# Fitting an antibody to a DUF1858 protein

The antibody Fv studied here covers a largely helical surface of a DUF1858 domain-containing protein from Bacillota. That surface joins a glutamate-rich stretch near the N-terminus to the leucines, histidines and basic residues of the last helix and its short tail.

Target sequence: MIGKDMLISELIETYEEAAPLLAQAGMHCIGCVSAGGETIEEAALEHGIDPVLLVRKLNLHLLHTI

Starting antibody: VH: QVQLQESGPGLVKPSETLSLTCTVSGGSISSSGSVWGWIRQPPGKGLEWIGSIDDGGDTYYNPSLKSRVTISVDTSKNQFSLKMNSMTAADTAVYYCARRVTTPRRRGGRTRSRLFHYWGQGTLVTVSS VL: QSALTQPPSVSGAPGQRVAISCTGSSANVGALPLVHWYQQLPRTAPKLLIYGSKKAHSGVPDRFSGSQSGTSASLVITGLQPEDEADYFCQSIDDTLEAVVFGTGTKVTVL

A model of the two together, with the target as the first chain:
């Protein structure tokens, strides 16, 4: 499960398609966010993205593909 | 050797509620990175996703079924369940439970995910008077 | 509501190449390269063949391959074998519906 407290660096290292998904959601400098050690929640708030919706999108696309 | 086995009634009357249970053996239902789903297939037709639940308890449902579907997990029994209200003849199908596990694996100082994918054998549910 | 479009059937002689298309929209197939392909032998549950549009699942022969471009994905079987006769389904996530969607299914016949 992907949670709001997961680091962006962990997310993109663990799930290959996470970076494109973050970019699609409006997170344009994934490398900057990853290097800054931000959580998913912190990065979402900085980019004006609802962290609850982002987490739900990440879990749906990366995990709930039956 | 993780195995999934569907159980429940093979016959349901119109307007009644279907209850199915999927029992997990050869592994724990509580494993991190797990998603449990229900899929159905009307005889001679294609696959339709019903819904899924993850190890954090978050649920996703097919929008066309959402108003009448509930998926739940009972970790003490190593089971997950499907309830579907207001059954009709159109709901006659083989019902499958499935489990997807994505686990991180460190190799050479890198973290990579591995995908494990399991389906039950399916159980036919007929909706008839 | 939204099934991904697949041809109902394709056929080939043993050793030949067959291709199965899976056409969706920008909300699903076109959103990310996360199309999965399943093989369903008669009277059995589906089995994962290809995930992430092009990655072969464990134990899948090299003659199976996948690709994706735009709103369409493709499964190719080269060197067609009699045991490849089955139904094949693609699967994507639809971002707008927040739903898993499957293709309509393709029956592969080996002549």

Every structure and binding outcome described here is computed rather than measured. Numbering runs sequentially along each chain; antibody residues carry VH or VL, and unprefixed residues belong to the target. Each step mutates the incumbent, the best design so far, and is compared with it.

## Step 1: VH G33→V, VH Y60→L, VH R100→H, VL Q91→S

VH Y60 lies against R56, L60 and H64, and VH R100 hydrogen-bonds to T65 and the L62 backbone. VH G33 grazes M1, and VL Q91 the tail. What happens when all four change?

Prediction: The set is predicted to be severely damaging and is dropped. No reliable pose emerges, so blame cannot be assigned.

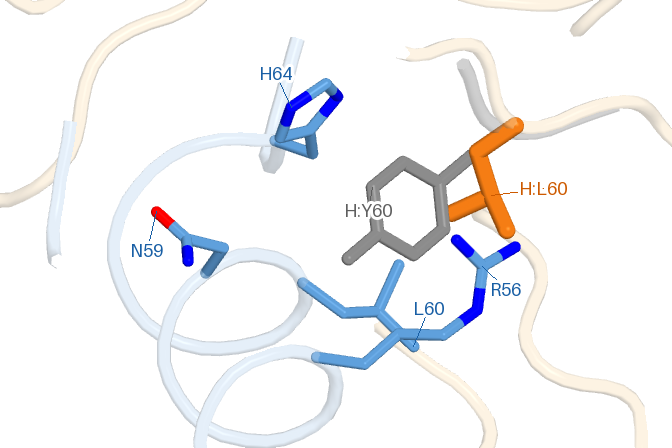
VH Y60→L overlaid on the earlier pose near R56, L60 and H64, with the old side chain gray, the new orange and target residues blue. Throughout, dashed lines are the polar contacts of just the one model drawn; only those that persist from model to model count as bonds in the text.

## Step 2: VH T111→R, VL I93→V

VH T111 in CDR-H3 touches E13 and T14, while VL I93 in CDR-L3 meets L60, H61 and T65. How do an added charge and a trimmed side chain fare?

Prediction: The pair comes out ahead and becomes the incumbent. The arginine forms a salt bridge with E10 and a backbone hydrogen bond with E13; the valine keeps L60 and H61. Positive charge plausibly suits this acidic patch, though neither mutation is tested alone.

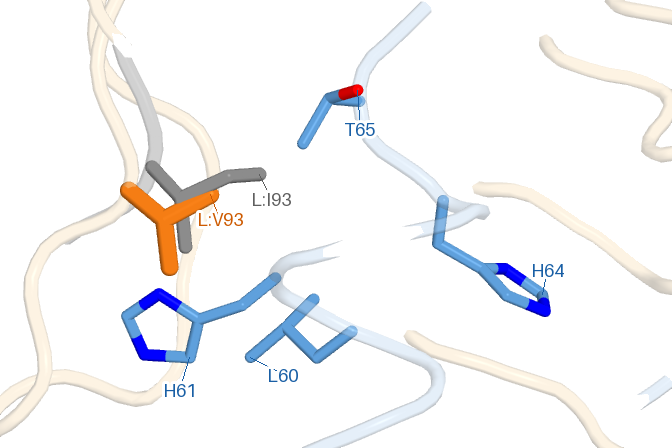
VL I93→V beside L60, H61 and T65.

## Step 3: VH I53→Q, VL L32→Y

VH I53 only brushes H64, whereas VL L32 in CDR-L1 rests on P20, L21 and H61. Do more polar replacements matter?

Prediction: They are predicted to be harmless but bring no gain, so the incumbent stays. The glutamine remains peripheral, and the tyrosine trades P20 for Q24, apparently an even exchange.

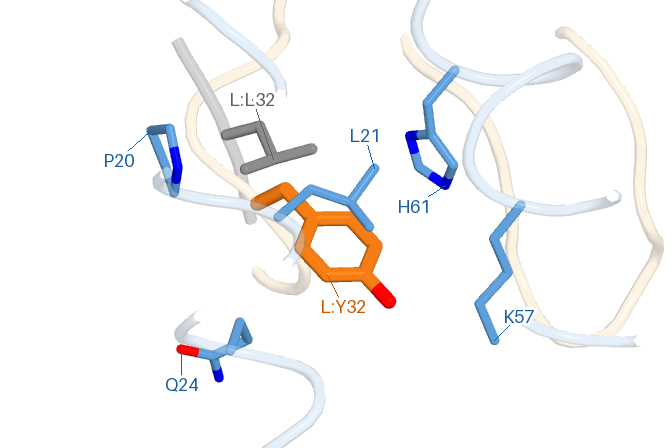
VL L32→Y beside P20, L21, Q24 and H61.

## Step 4: VH R111→K, VL P33→V

VH R111 engages E10 and E13, and VL P33 scarcely reaches E17. Can lysine and valine take their places?

Prediction: The mutations are predicted to weaken binding and are discarded. The pose shifts, and although the valine reaches L21 and Q24, the lysine lacks the E10 salt bridge. Charge alone may not replace arginine's reach, or losing proline may disturb CDR-L1.

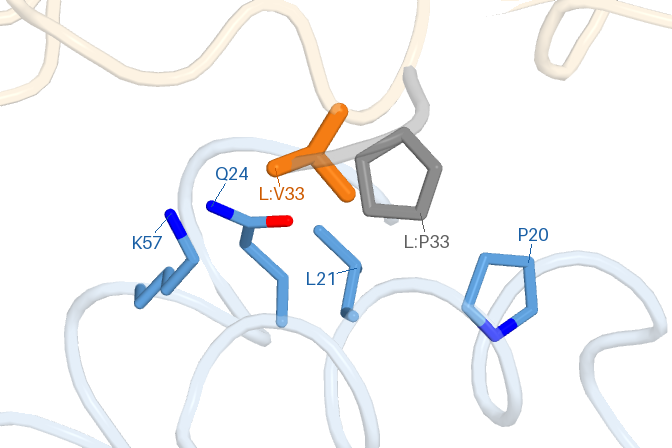
VL P33→V near L21 and Q24, with the old binder overlaid on the new pose.

## Step 5: VH S34→G, VH D55→K, VL L32→M, VL L34→P

VH D55 contacts M1, which VH S34 skims. The two VL leucines together cover E17, P20, L21 and H61. What follows from reshaping both areas?

Prediction: This variant falls behind and is set aside. Neither VH position holds M1, the methionine meets only Q24, and the proline hardly reaches the target. Lost leucine packing is one likely cost.

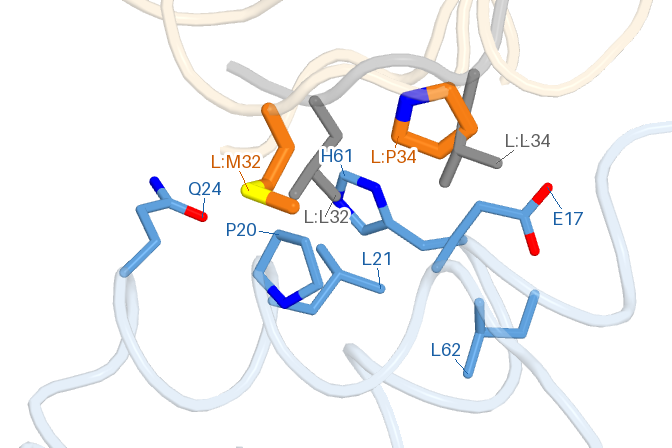
VL L32→M and VL L34→P near E17, L21, Q24 and H61.

## Step 6: VH H117→S, VL G30→R

VH H117 in CDR-H3 leans on the terminal I66, while VL G30 has no lasting target contact. What does shrinking one and enlarging the other do?

Prediction: Binding is predicted to improve, and both mutations carry forward. Neither new residue steadily touches the target, so direct contacts do not explain the gain. Elsewhere, VL Q91 gains a hydrogen bond to the I66 backbone, perhaps because the tail has room to settle.

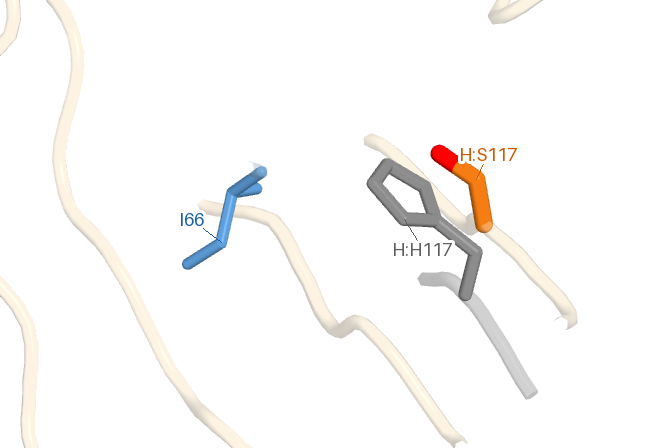
VH H117→S beside I66.

## Step 7: VH D58→E, VH Y60→F, VH P104→I, VL E98→M

VH D58 lightly touches M1 and H64, and VH P104 grazes T14. VH Y60 spans R56, N59, L60 and H64, while VL E98 forms a salt bridge with R56. How does a more hydrophobic set compare?

Prediction: It is predicted to be advantageous and becomes the incumbent. VH E58 takes over the R56 salt bridge, and VL M98 lies along L53, R56, K57 and L60. VH F60 retains most of the ring's contacts, and VH I104 settles against T14. The combination seems to add nonpolar packing while keeping R56 paired.

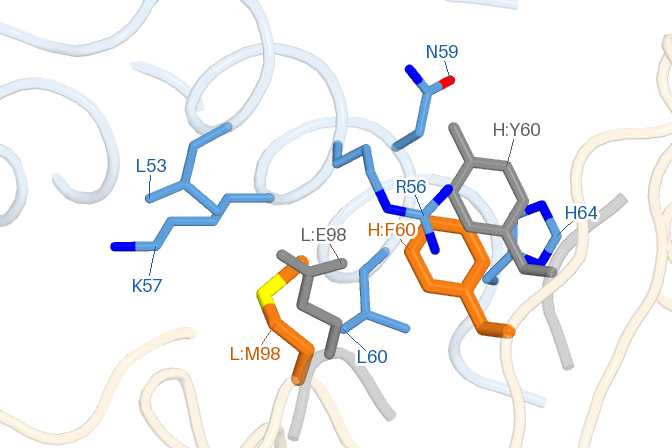
VH Y60→F and VL E98→M along L53, R56, K57, L60 and H64.

## Step 8: VH S52→T, VH F60→H, VH R100→E, VH R111→L

VH S52 hydrogen-bonds to H64, which VH F60 also touches. VH R100 bonds to the backbone of L62, L63 and T65, and VH R111 pairs with E10. What if all four are replaced?

Prediction: The variant comes out far behind, without a dependable pose, and is dropped. Glutamate cannot donate hydrogen bonds to backbone carbonyls and leucine cannot form a salt bridge, so either could contribute.

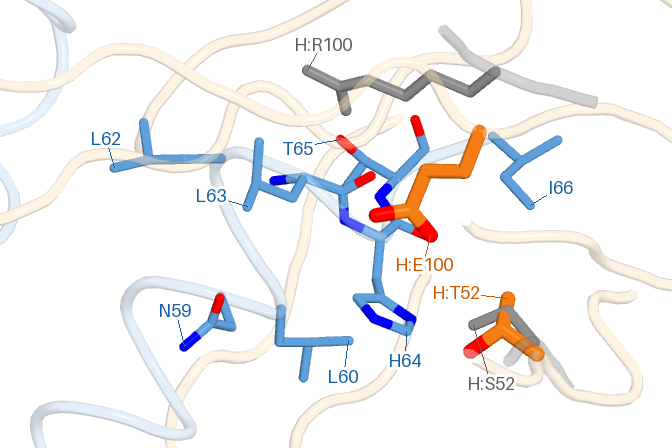
VH R100→E and VH S52→T overlaid on the earlier pose near L62, L63, H64 and T65.

## Step 9: VH V35→E, VL H36→I

VH V35 in CDR-H1 nestles among L63, H64 and I66; VL H36 in CDR-L1 hydrogen-bonds to T65. Can the nonpolar site turn polar, and the polar one nonpolar?

Prediction: The exchange is predicted to be very harmful, and the incumbent stands. With no trustworthy pose, a buried charge and a missing hydrogen bond are only suspected causes.

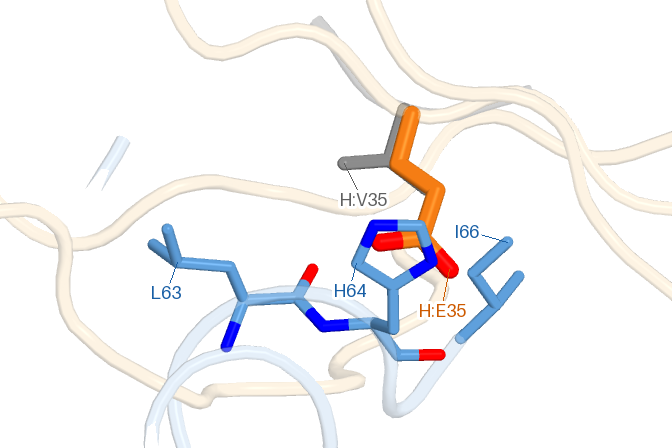
VH V35→E overlaid on the earlier pose near L63, H64 and I66.

## Step 10: VH F60→W, VL D95→T

VH F60 in CDR-H2 covers R56, L60 and H64. VL D95 touches K57 and hydrogen-bonds to H61. What do a larger ring and a neutral threonine bring?

Prediction: They are predicted to impair binding and are not kept. Tryptophan reaches N59 and bonds to H64, but VH D54 loses its hold on H64, and the threonine lacks the H61 bond. These losses may outweigh the extra packing.

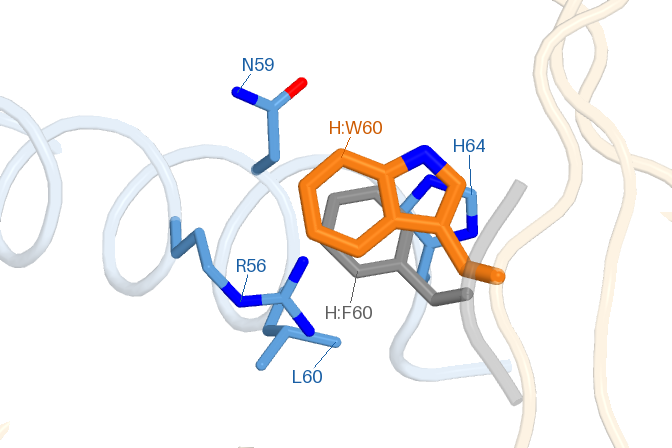
VH F60→W near R56, N59, L60 and H64, with the old binder overlaid on the new pose.

## Step 11: VH V35→T, VL M98→E

VH V35 contacts L63, H64 and I66, and VL M98 stretches from L53 to L60. What comes of adding a hydroxyl and restoring the original glutamate?

Prediction: The pair is predicted to be tolerated, roughly level with the incumbent, which stays. Threonine bonds to the L63 backbone, glutamate pairs with R56, and VL D95 regains a salt bridge with K57. Polar gains may offset the lost packing.

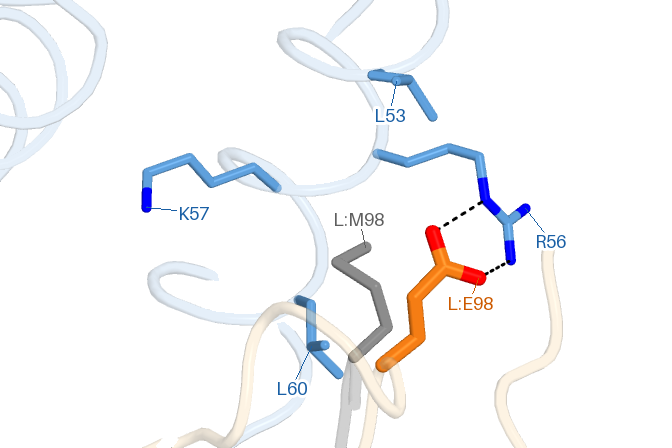
VL M98→E beside L53, R56, K57 and L60.

## Step 12: VH T59→W, VH R100→M

VH T59 makes a backbone hydrogen bond with R56, and VH R100 in CDR-H3 bonds to the end of the last helix. Do hydrophobic residues suit these sites?

Prediction: Binding is predicted to weaken sharply, no convincing pose is found, and the pair is discarded. Methionine lacks arginine's hydrogen-bond donors, a plausible cause, though tryptophan's bulk could also interfere.

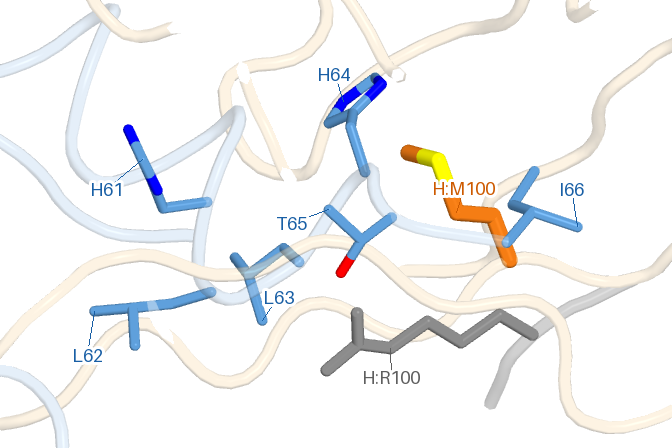
VH R100→M overlaid on the earlier pose near L62, L63 and T65.

## Step 13: VH S52→R, VH R112→A

VH S52 in CDR-H2 hydrogen-bonds to H64. VH R112 bonds to the E13 backbone and pairs with E16. What if one loop gains an arginine and another loses one?

Prediction: The result trails far behind the incumbent and is dropped. VH R52 touches I66 instead of bonding to H64, and the alanine loses contact. Crowding around H64 and the missing salt bridge may both matter.

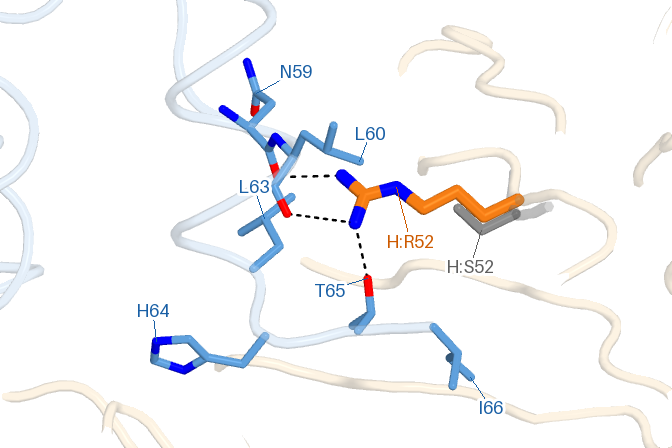
VH S52→R near H64, T65 and I66.

## Step 14: VH R100→T, VH T102→Y

Both CDR-H3 residues touch L63, and VH R100 also bonds to L62, L63 and T65. How does shifting bulk along the loop play out?

Prediction: It is predicted to be harmful, so the incumbent remains. Tyrosine adds contact with Y15, but threonine merely rests against T65. The lost arginine hydrogen bonds probably count for more.

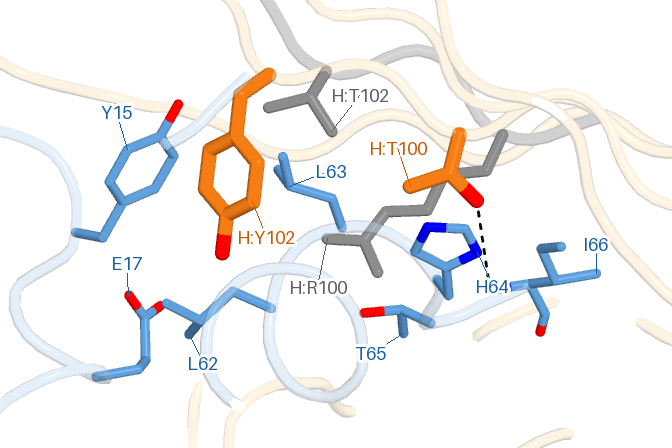
VH R100→T and VH T102→Y near Y15, L62, L63 and T65.

## Step 15: VH F60→S, VL P33→S

VH F60 sits against R56, L60 and H64, and VL P33 against L21 and H61. What does serine do at each?

Prediction: The pair is predicted to impair binding greatly and is rejected. VH S60 keeps only H64, while VL S33 hydrogen-bonds to Q24. That bond seems a poor return for the lost packing against L60 and L21.

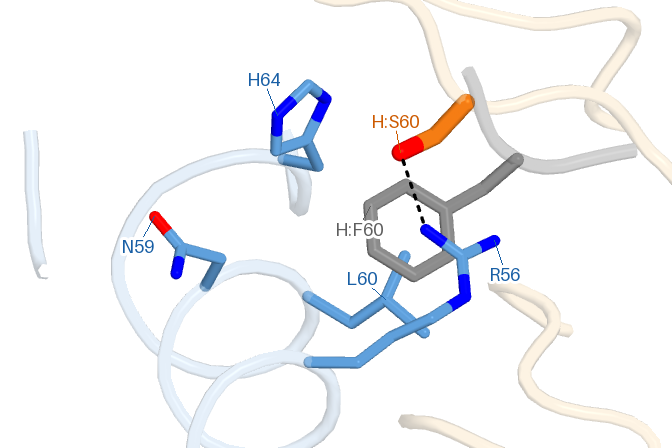
VH F60→S beside R56, L60 and H64.

## What this target wants from a binder

The best design combines the mutations of steps 2, 6 and 7: VH: QVQLQESGPGLVKPSETLSLTCTVSGGSISSSGSVWGWIRQPPGKGLEWIGSIDDGGETFYNPSLKSRVTISVDTSKNQFSLKMNSMTAADTAVYYCARRVTTIRRRGGRRRSRLFSYWGQGTLVTVSS VL: QSALTQPPSVSGAPGQRVAISCTGSSANVRALPLVHWYQQLPRTAPKLLIYGSKKAHSGVPDRFSGSQSGTSASLVITGLQPEDEADYFCQSVDDTLMAVVFGTGTKVTVL

It comes out far ahead of the start in the prediction, with moderate confidence in its modelled interface.

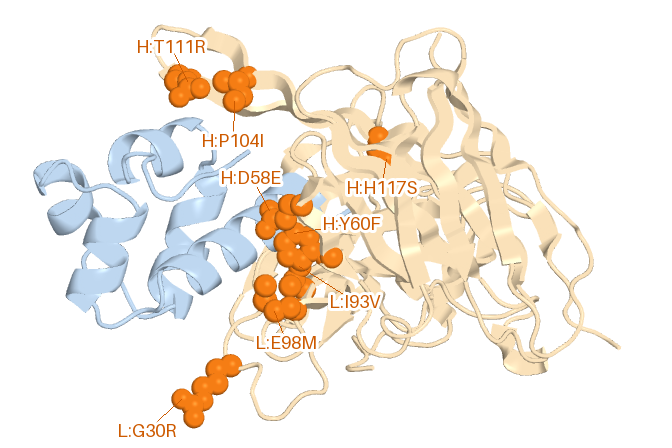
The final complex, with the target pale blue, the binder pale orange and side chains that differ from the start as orange spheres.

Because mutations always come in groups, preferences at single positions are inferences. At the last helix and tail, the predictions favor arginine at VH 100 to bond with the backbone, phenylalanine at VH 60 against L60, and a small uncharged residue at VH 35. They also favor keeping polar partners: VH S52 and VH D54 for H64, VL H36 for T65, and VL D95 for H61.

At the acidic stretch, they favor positive side chains, with VH R111 facing E10, VH R112 facing E16, and VL K55 facing E16 and E17. With VH E58 paired to R56, VL 98 appears to accept methionine or glutamate.

The predictions argue against replacing VH R100, putting charge at VH 35, crowding VH 52, or stripping nonpolar contact from VH 60 and CDR-L1.